Interviewer: What is the target, and where does the binder sit?

Designer: The target is an archaeal protein annotated as flagellar hook-basal body complex protein FliE, possibly just one domain of it. The site is a helix near its C-terminus and the neighboring strand. All structures and binding effects discussed here are computed, not measured.

Interviewer: The target sequence is: MTPIILVVGMPGCGKSTFIEEALRFGYASISMGDIIREQTRARGLPITKSGEVAQELRKESGIDAIAHLTIPKIKKGRRYIIDGIRGISEVDTFKQHFDSIVIAIHSSPASRFERLRTRGREDDPSTREEFEKRDRRELGFGIGDAIALADVMMINDNGIATFQRQAQLCLSEIGSYEDTKDR

The starting design, a 64-residue minibinder, is: MIYFFLKNPERFYRAAIRVFAKYAASPEELERKKRQLREYVEKGDYYGLAAAVQAQFEAFARRE

Modelled complex:
């Protein structure tokens, strides 16, 4: 049985690129952000309130509340990659229910800032000060511990094509454990 | 670097070769690269193995 993949990293690190490669390897993607959005709609609230809903869920049901809502979506017999993990407590909750591998993706702060600034979404920082404040907020959720304690560290600072090949190697290595067992 | 610790060099080698097969220009290039990487495994030079794989990924990327 292939472990579920728990992908972690600071904003702008390249998680979406890794997830795209995982989809090509037959993984199903579950976004914890999508879980929050479902909860927001179920409360009759506009999507712009999803941040408040996430906070409320965590205050009411614990820092790992969204992980607990995600667990029923994971079905036996299929490969999953989980996106949107905010911290080590959520990682621990997934590991209590599934055989899991934690993959951390790192890019330098300079590279991450440039990607976010170039992307230019409404919530993306446009100044270095906004970027640093966002990083501090993310670290406050516990993502740094999840990154530091990951099973695999991938560095994404040498261009997208190089990172795609690194991702393909990583995903193939995970799959070869199963191939070895099946042979 | 892809991994700080190579827990299973043979598995890493095989995974690397699967990726190389996608991007090698010919079967002859692939076989040459297999032999080159196998030498690192046989010598126990696992940091050299990882560095050679990284360098090759960069080389493949330049051909795009």
């Amino acid at each position: 049985m292939t472990p579920i993949i728990l992908v972690v990293g600071m904003p702008g690190c390249g998680k979406s690129t890794f997830i795209e490669e995982a989809l090509r390897f037959g993984y199903a993607s579950i976004s914890m952000g999508d879980i929050i959005r479902e909860q927001t709609r179920a409360r009759g609230l506009p999507i712009t309130k999803s941040g408040e809903v996430a906070q409320e869920l965590r205050k009411e049901s614990g820092i790992d509340a969204i992980a607990h809502l995600t667990i029923p979506k994971i079905k036996k017999g299929r490969r999953y990659i989980i996106d949107g993990i905010r911290g080590i407590s959520e990682v621990d909750t997934f590991k209590q229910h599934f055989d899991s591998i934690v993959i951390a993706i790192h890019s330098s702060p300079a590279s991450r800032f440039e990607r976010l600034r170039t992307r230019g979404r409404e919530d993306d920082p446009s100044t270095r000060e906004e970027f640093e404040k966002r990083d501090r907020r993310e670290l406050g959720f516990g993502i740094g511990d999840a990154i530091a304690l990951a099973d695999v560290m991938m560095i994404n600072d040498n261009g997208i094509a190089t990172f795609q090949r690194q991702a393909q190697l990583c995903l193939s290595e995970i799959g070869s454990y199963e191939d070895t067992k099946d042979r | 670097m892809i991994y700080f610790f190579l827990k299973n060099p043979e598995r890493f080698y095989r995974a690397a070769i699967r990726v190389f097969a996608k991007y090698a220009a010919s079967p002859e290039e692939l076989e040459r690269k297999k032999r080159q990487l196998r030498e690192y495994v046989e010598k126990g030079d696992y940091y050299g193995l990882a560095a050679a794989v990284q360098a090759q990924f960069e080389a493949f990327a330049r051909r795009e």

How do they meet?

Designer: Mainly through the binder's first and third helices, which gather around target R165, Q166 and L169. Every mutation is in the binder, and residues numbered above 64 are the target's.

Interviewer: Trial 1 makes Q54T and F57Q in the third helix. Q54 hydrogen-bonds to Q166, and F57 rests against R165, Q166 and L169. What happens?

Designer: The pair is expected to hurt, so the start remains the current lead. No reliable pose emerges, but glutamine probably covers the hydrophobic L169 poorly, and threonine may not reach Q166.

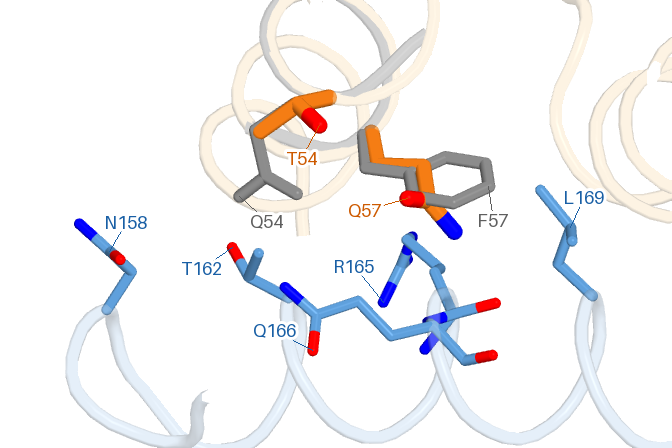
F57Q and Q54T overlaid on the earlier pose, with old side chains gray, new ones orange, and target residues including R165, Q166 and L169 blue. Dashes in these pictures mark polar contacts in a single prediction; a bond that most other predictions lack is treated as absent in the text.

Interviewer: Trial 2 combines F57Y with A16Y, replacing a first-helix alanine that grazes L169.

Designer: This is expected to hurt and is dropped. The new contacts are uncertain; tyrosine may be too bulky at 16, or its hydroxyl awkward to bury at 57.

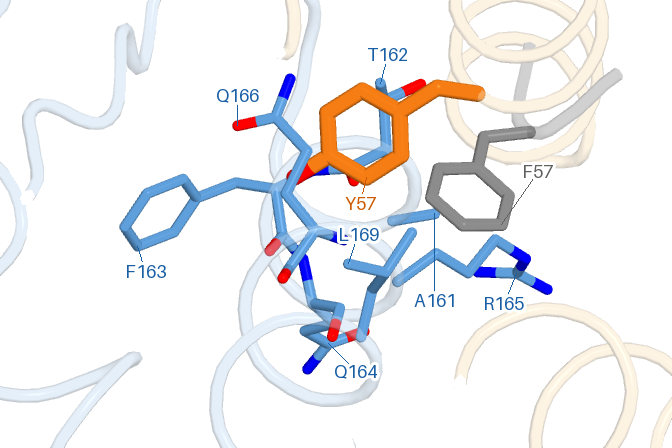
F57Y overlaid on the earlier pose, near target R165, Q166 and L169.

Interviewer: Trial 3 pairs F57E with R11Q. R11, in the first helix, lies against E173, S176 and Y177.

Designer: They are expected to hurt, and the binder cannot be placed confidently. Removing a positive charge near E173 and adding a negative one beside L169 could both cost.

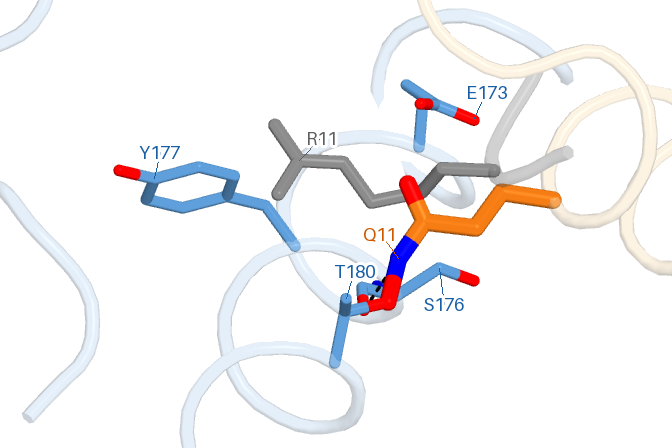
R11Q with target E173, S176 and Y177.

Interviewer: Trial 4 makes I2K and Y23V. I2, on the binder's strand, touches Q166 and L169. First-helix Y23 touches R165 and hydrogen-bonds to Q168.

Designer: These mutations are expected to hurt too. With no dependable pose, I can only infer that lysine suits L169 poorly, or that valine lacks tyrosine's reach and hydroxyl.

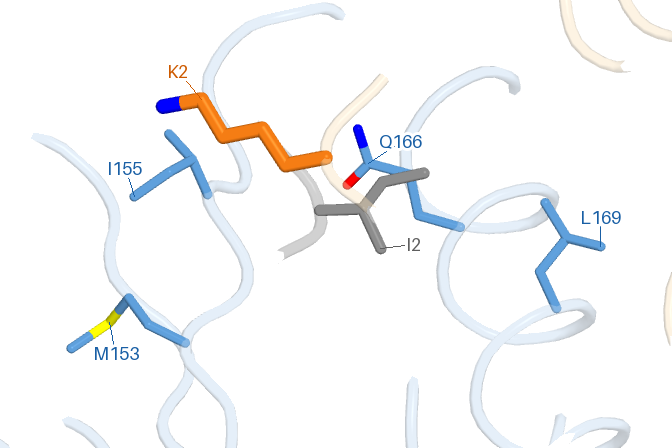
I2K with target M153, I155, Q166 and L169.

Interviewer: Trial 5 brings F4L and E58L. Strand residue F4 contacts M153, while third-helix E58 brushes N158 and T162.

Designer: The two leucines are expected to hurt, so the start stays. Their placement is unclear, but one offers less surface than phenylalanine and the other may clash with polar neighbors.

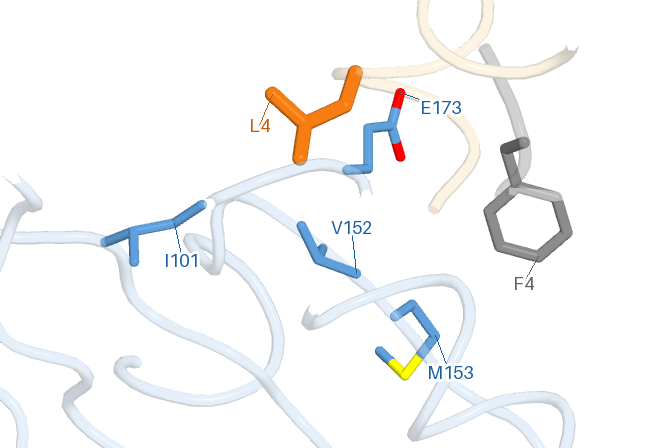
F4L overlaid on the earlier pose, near target V152 and M153.

Interviewer: Trial 6 makes F57L and E64Q. F57 covers R165, Q166 and L169, and E64, at the binder's tail, forms a salt bridge with R165.

Designer: Together they are expected to help, and this becomes the current lead. L57 keeps R165 and Q166 but loses L169, while Q64 hydrogen-bonds to R165. Elsewhere, E58 gains a hydrogen bond to N158, R18 gains one to the S172 backbone, and Q54 settles against Q166. A15 loses L169, and V19 loses R165. A small shift favoring polar contacts may explain the gain, though neither mutation can take sole credit.

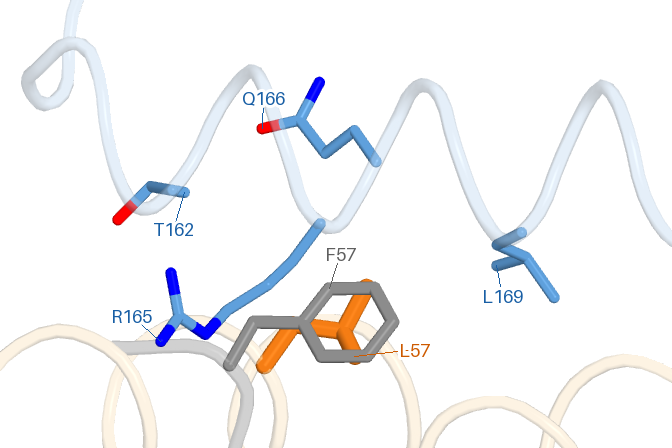
F57L with target T162, R165, Q166 and L169.

Interviewer: On that lead, trial 7 makes A15Y and V53G. First-helix A15 sits against S172 and E173; third-helix V53 just reaches L169.

Designer: That is expected to hurt badly, and no convincing pose results. Tyrosine probably crowds a tight helix contact, and glycine may destabilize the third helix.

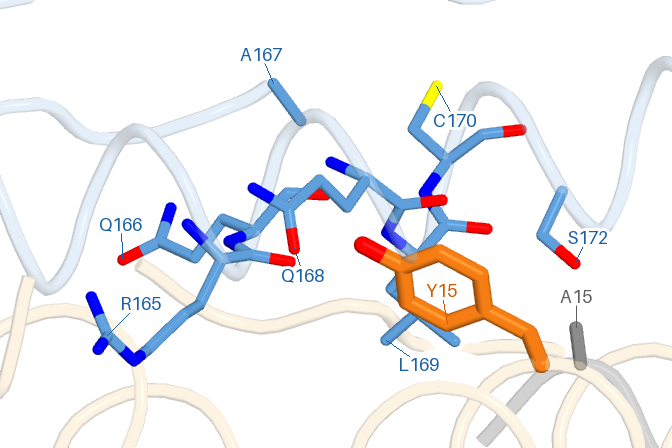
A15Y overlaid on the earlier pose, near target Q168, L169 and S172.

Interviewer: Trial 8 tries M1W and Q54E. M1 begins the strand without a steady target contact, and Q54 touches and hydrogen-bonds to Q166.

Designer: The combination is expected to hurt greatly. Its contacts are unresolved, though tryptophan's bulk or a partly buried charge beside Q166 could be responsible.

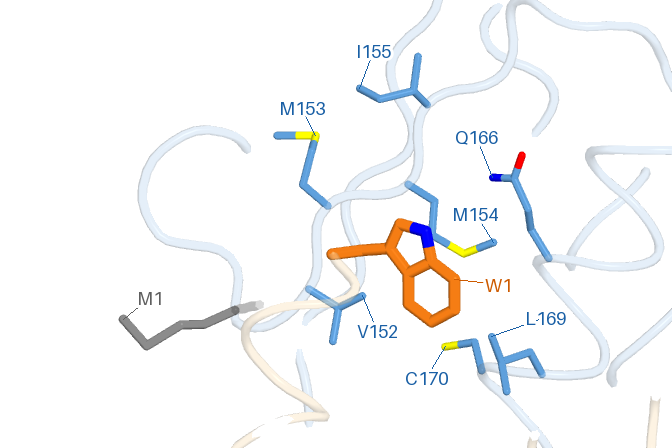
M1W overlaid on the earlier pose, near target M154, I155 and Q166.

Interviewer: Trial 9 has Y23A and Q54N, changing the hydrogen-bond partners of Q168 and Q166.

Designer: Shortening both is expected to hurt severely. There is no trustworthy pose, but alanine cannot supply tyrosine's hydrogen bond, and asparagine may fall short of Q166.

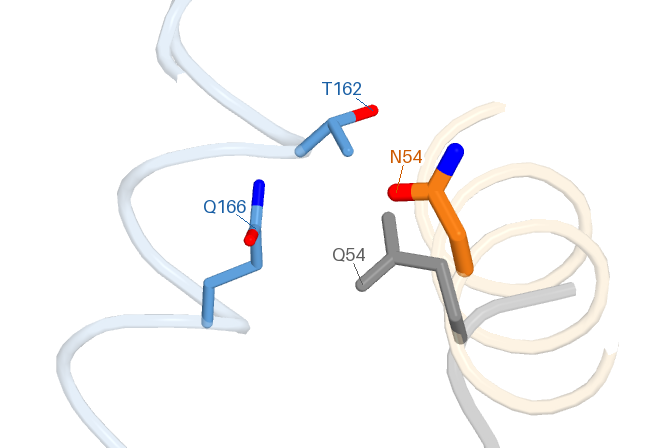
Q54N with target T162 and Q166.

Interviewer: Trial 10 makes F12R and K22T in the first helix. F12 leans on L169 and E173, and K22 skims Q168.

Designer: They are expected to hurt a great deal, leaving the binder's position uncertain. Although arginine could pair with E173, it is probably a poor substitute for a ring against L169.

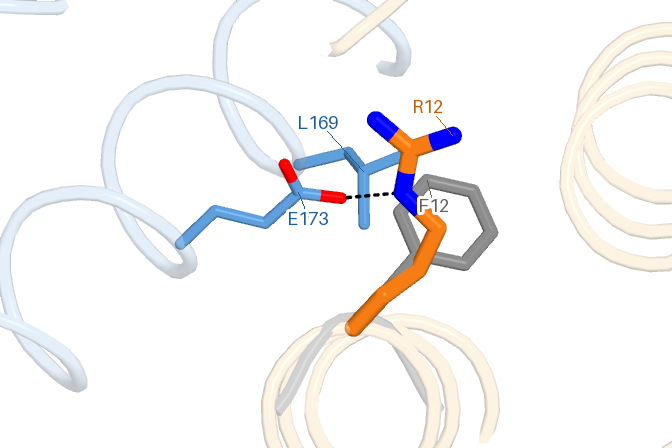
F12R with target L169 and E173.

Interviewer: Trial 11 combines V19F and Y23D. V19 nestles against Q168 and L169, one helical turn from Y23's contacts with R165 and Q168.

Designer: This is expected to hurt sharply. No clear arrangement appears; phenylalanine may overfill valine's space, while aspartate gives up tyrosine's broad surface.

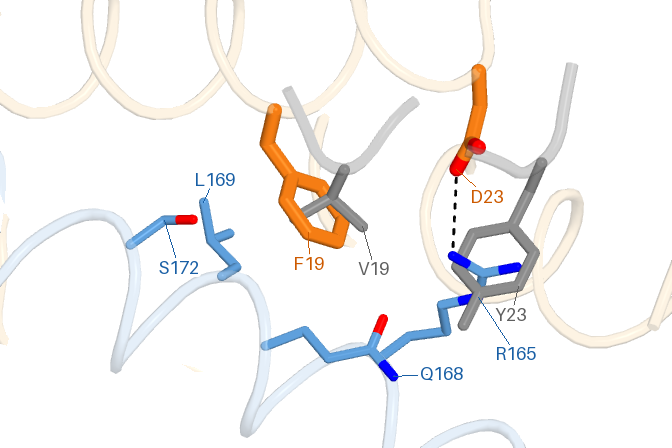
V19F and Y23D with target R165, Q168 and L169.

Interviewer: Trial 12 makes R11I and A61Q. In the current lead, R11 touches E173, S176 and Y177 and hydrogen-bonds to T180. Third-helix A61 meets A161 and T162.

Designer: The pair is expected to hurt heavily, with no settled pose. Isoleucine cannot reproduce arginine's polar contacts, and glutamine may not fit where alanine does.

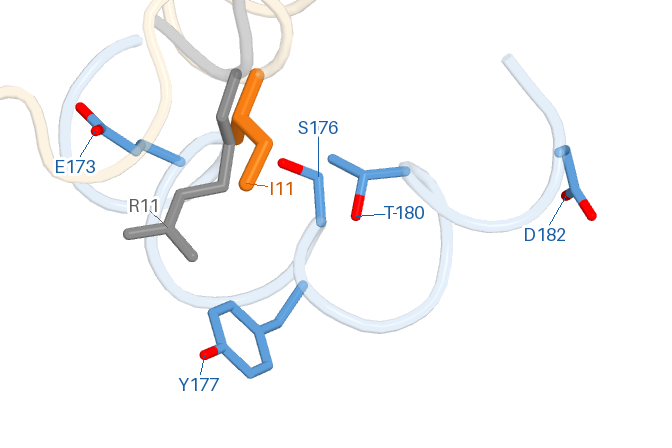
R11I with target E173, S176, Y177 and T180.

Interviewer: Trial 13 has F4N and F5V. F4 now only brushes D151, and F5, in the following loop, has no consistent partner.

Designer: Losing both rings is expected to hurt greatly. The variant cannot be placed reliably, and the sparse old contacts don't explain the drop.

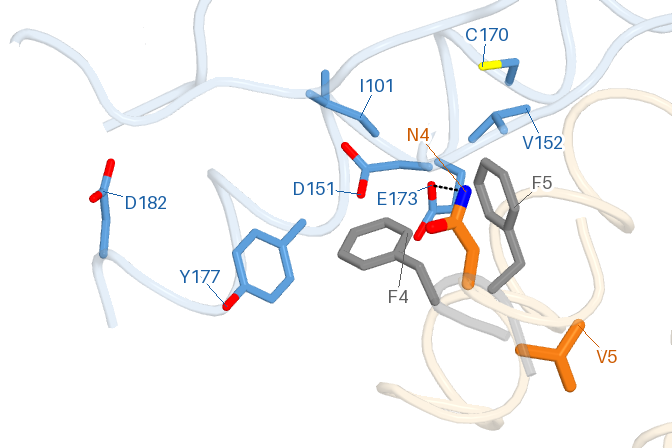
F4N and F5V with target D151, V152, C170 and E173.

Interviewer: Trial 14 pairs A15S, facing S172 and E173, with E58L, where the glutamate now hydrogen-bonds to N158.

Designer: It is expected to hurt substantially. The geometry is uncertain, but leucine cannot keep that bond, and serine may weaken the helix.

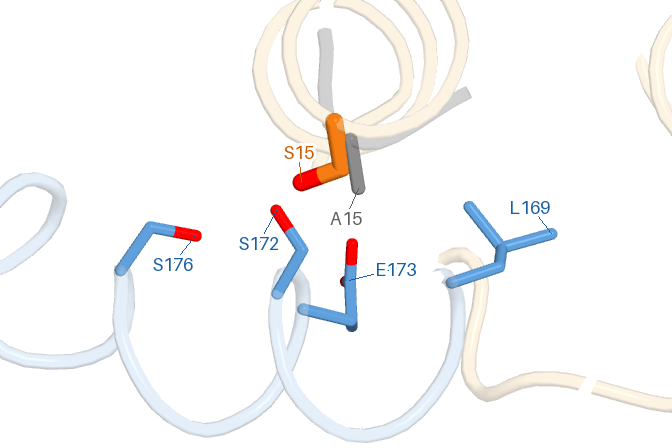
A15S with target L169, S172 and E173.

Interviewer: What about trial 15, with V19Y beside Q168 and L169, and E58T at the N158 contact?

Designer: Those are expected to hurt badly, again without a credible pose. As with V19F, a ring may be too large, and threonine may not reach N158.

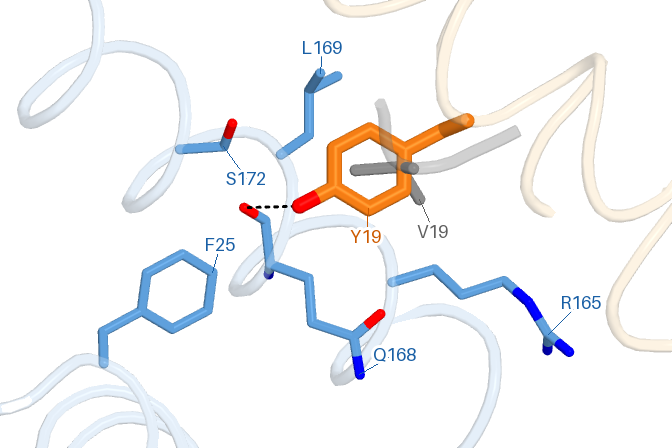
V19Y with target R165, Q168, L169 and S172.

Interviewer: Trial 16 makes M1K and F5N. Neither old residue holds a steady target contact.

Designer: The change is expected to hurt. K1 makes a backbone hydrogen bond with Q166 and N5 grazes E173, while Q54 loses its packing against Q166. That loss may contribute, but the contacts give no clear explanation.

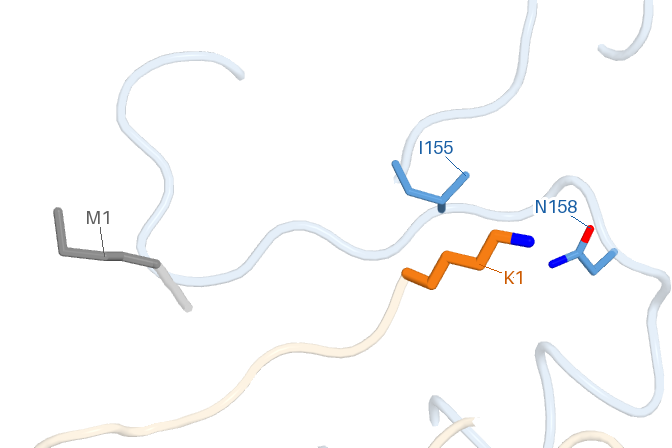
M1K near target I155 and N158, with the old binder overlaid on the new pose.

Interviewer: Trial 17 puts M1Q at that same unengaged position, with E58D at the hydrogen bond to N158.

Designer: These are expected to hurt severely, so trial 6 remains the current lead. The pose is unresolved. Aspartate keeps the charge, so side-chain length may matter at 58, though M1Q could also be responsible.

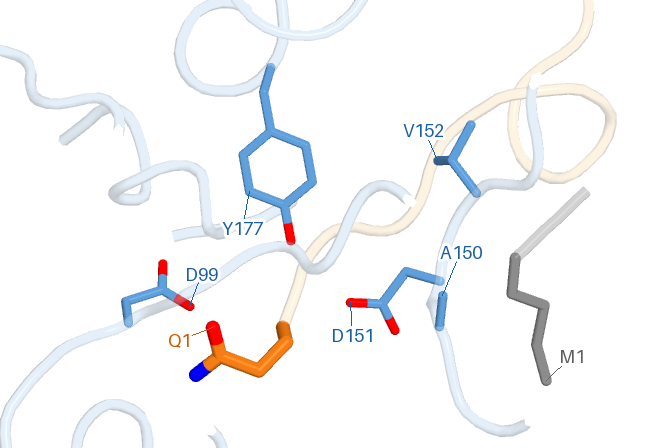
M1Q overlaid on the earlier pose, near target A150, D151 and V152.

Interviewer: Trial 18 makes L6N and L57F. Loop residue L6 has no stable target contact, and L57 lies against R165 and Q166.

Designer: This is expected to help greatly and becomes the current lead. F57 regains L169, N6 lightly touches D151, and I2 gains V152, M154 and C170. R11 loses its packing against S176, F12 loses E173, and R18 loses its bond to the S172 backbone. Plausibly, the ring covers L169 better while the altered loop lets the binder's strand settle against the target's.

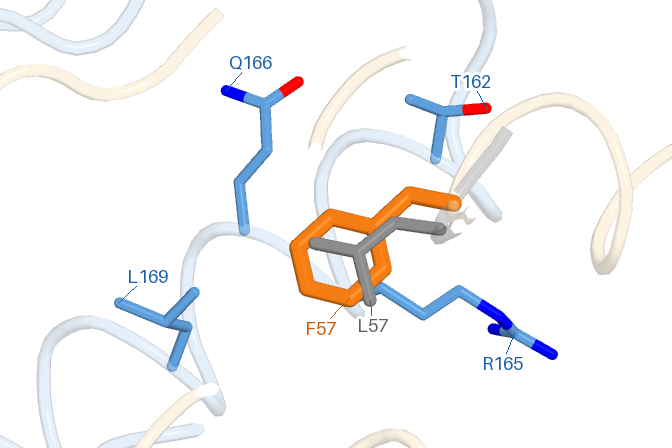
L57F with target T162, R165, Q166 and L169.

Interviewer: Which design is best overall?

Designer: The one from trial 18, predicted to be far better than the start. With F57 restored, it differs only by L6N and E64Q, whose separate contributions are unknown. Its sequence is: MIYFFNKNPERFYRAAIRVFAKYAASPEELERKKRQLREYVEKGDYYGLAAAVQAQFEAFARRQ

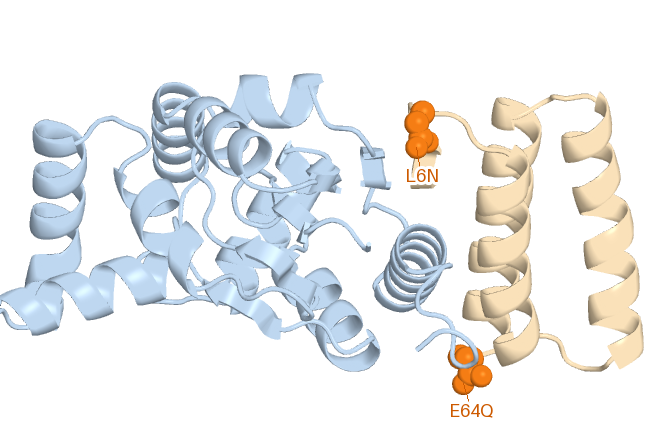
The final complex, with the target pale blue, the binder pale orange, and side chains that differ from the start as orange spheres.

Interviewer: What does this target want from a binder?

Designer: The predictions favor hydrophobic cover for target L169, supplied by binder F4, F12 and F57 alongside compact A15 and V19. They also favor strand pairing: the backbones of binder M1, Y3 and F5 hydrogen-bond to target I155, M153 and D151, while I2 tucks against V152, M154 and C170.

Around that core, they favor long side chains with polar ends: R11 for target E173 and S176, R18 for S172, K22 and Y23 for Q168, and E58 beside N158 and T162. The best model also has neutral amides at 6 and 64.

Because mutations come in pairs, the warnings are inferences. The predictions argue against large rings at binder positions 15, 16 and 19, charges at 2, 12 and 57, losing the rings at 4 and 5, and shortening 11, 23, 54 or 58.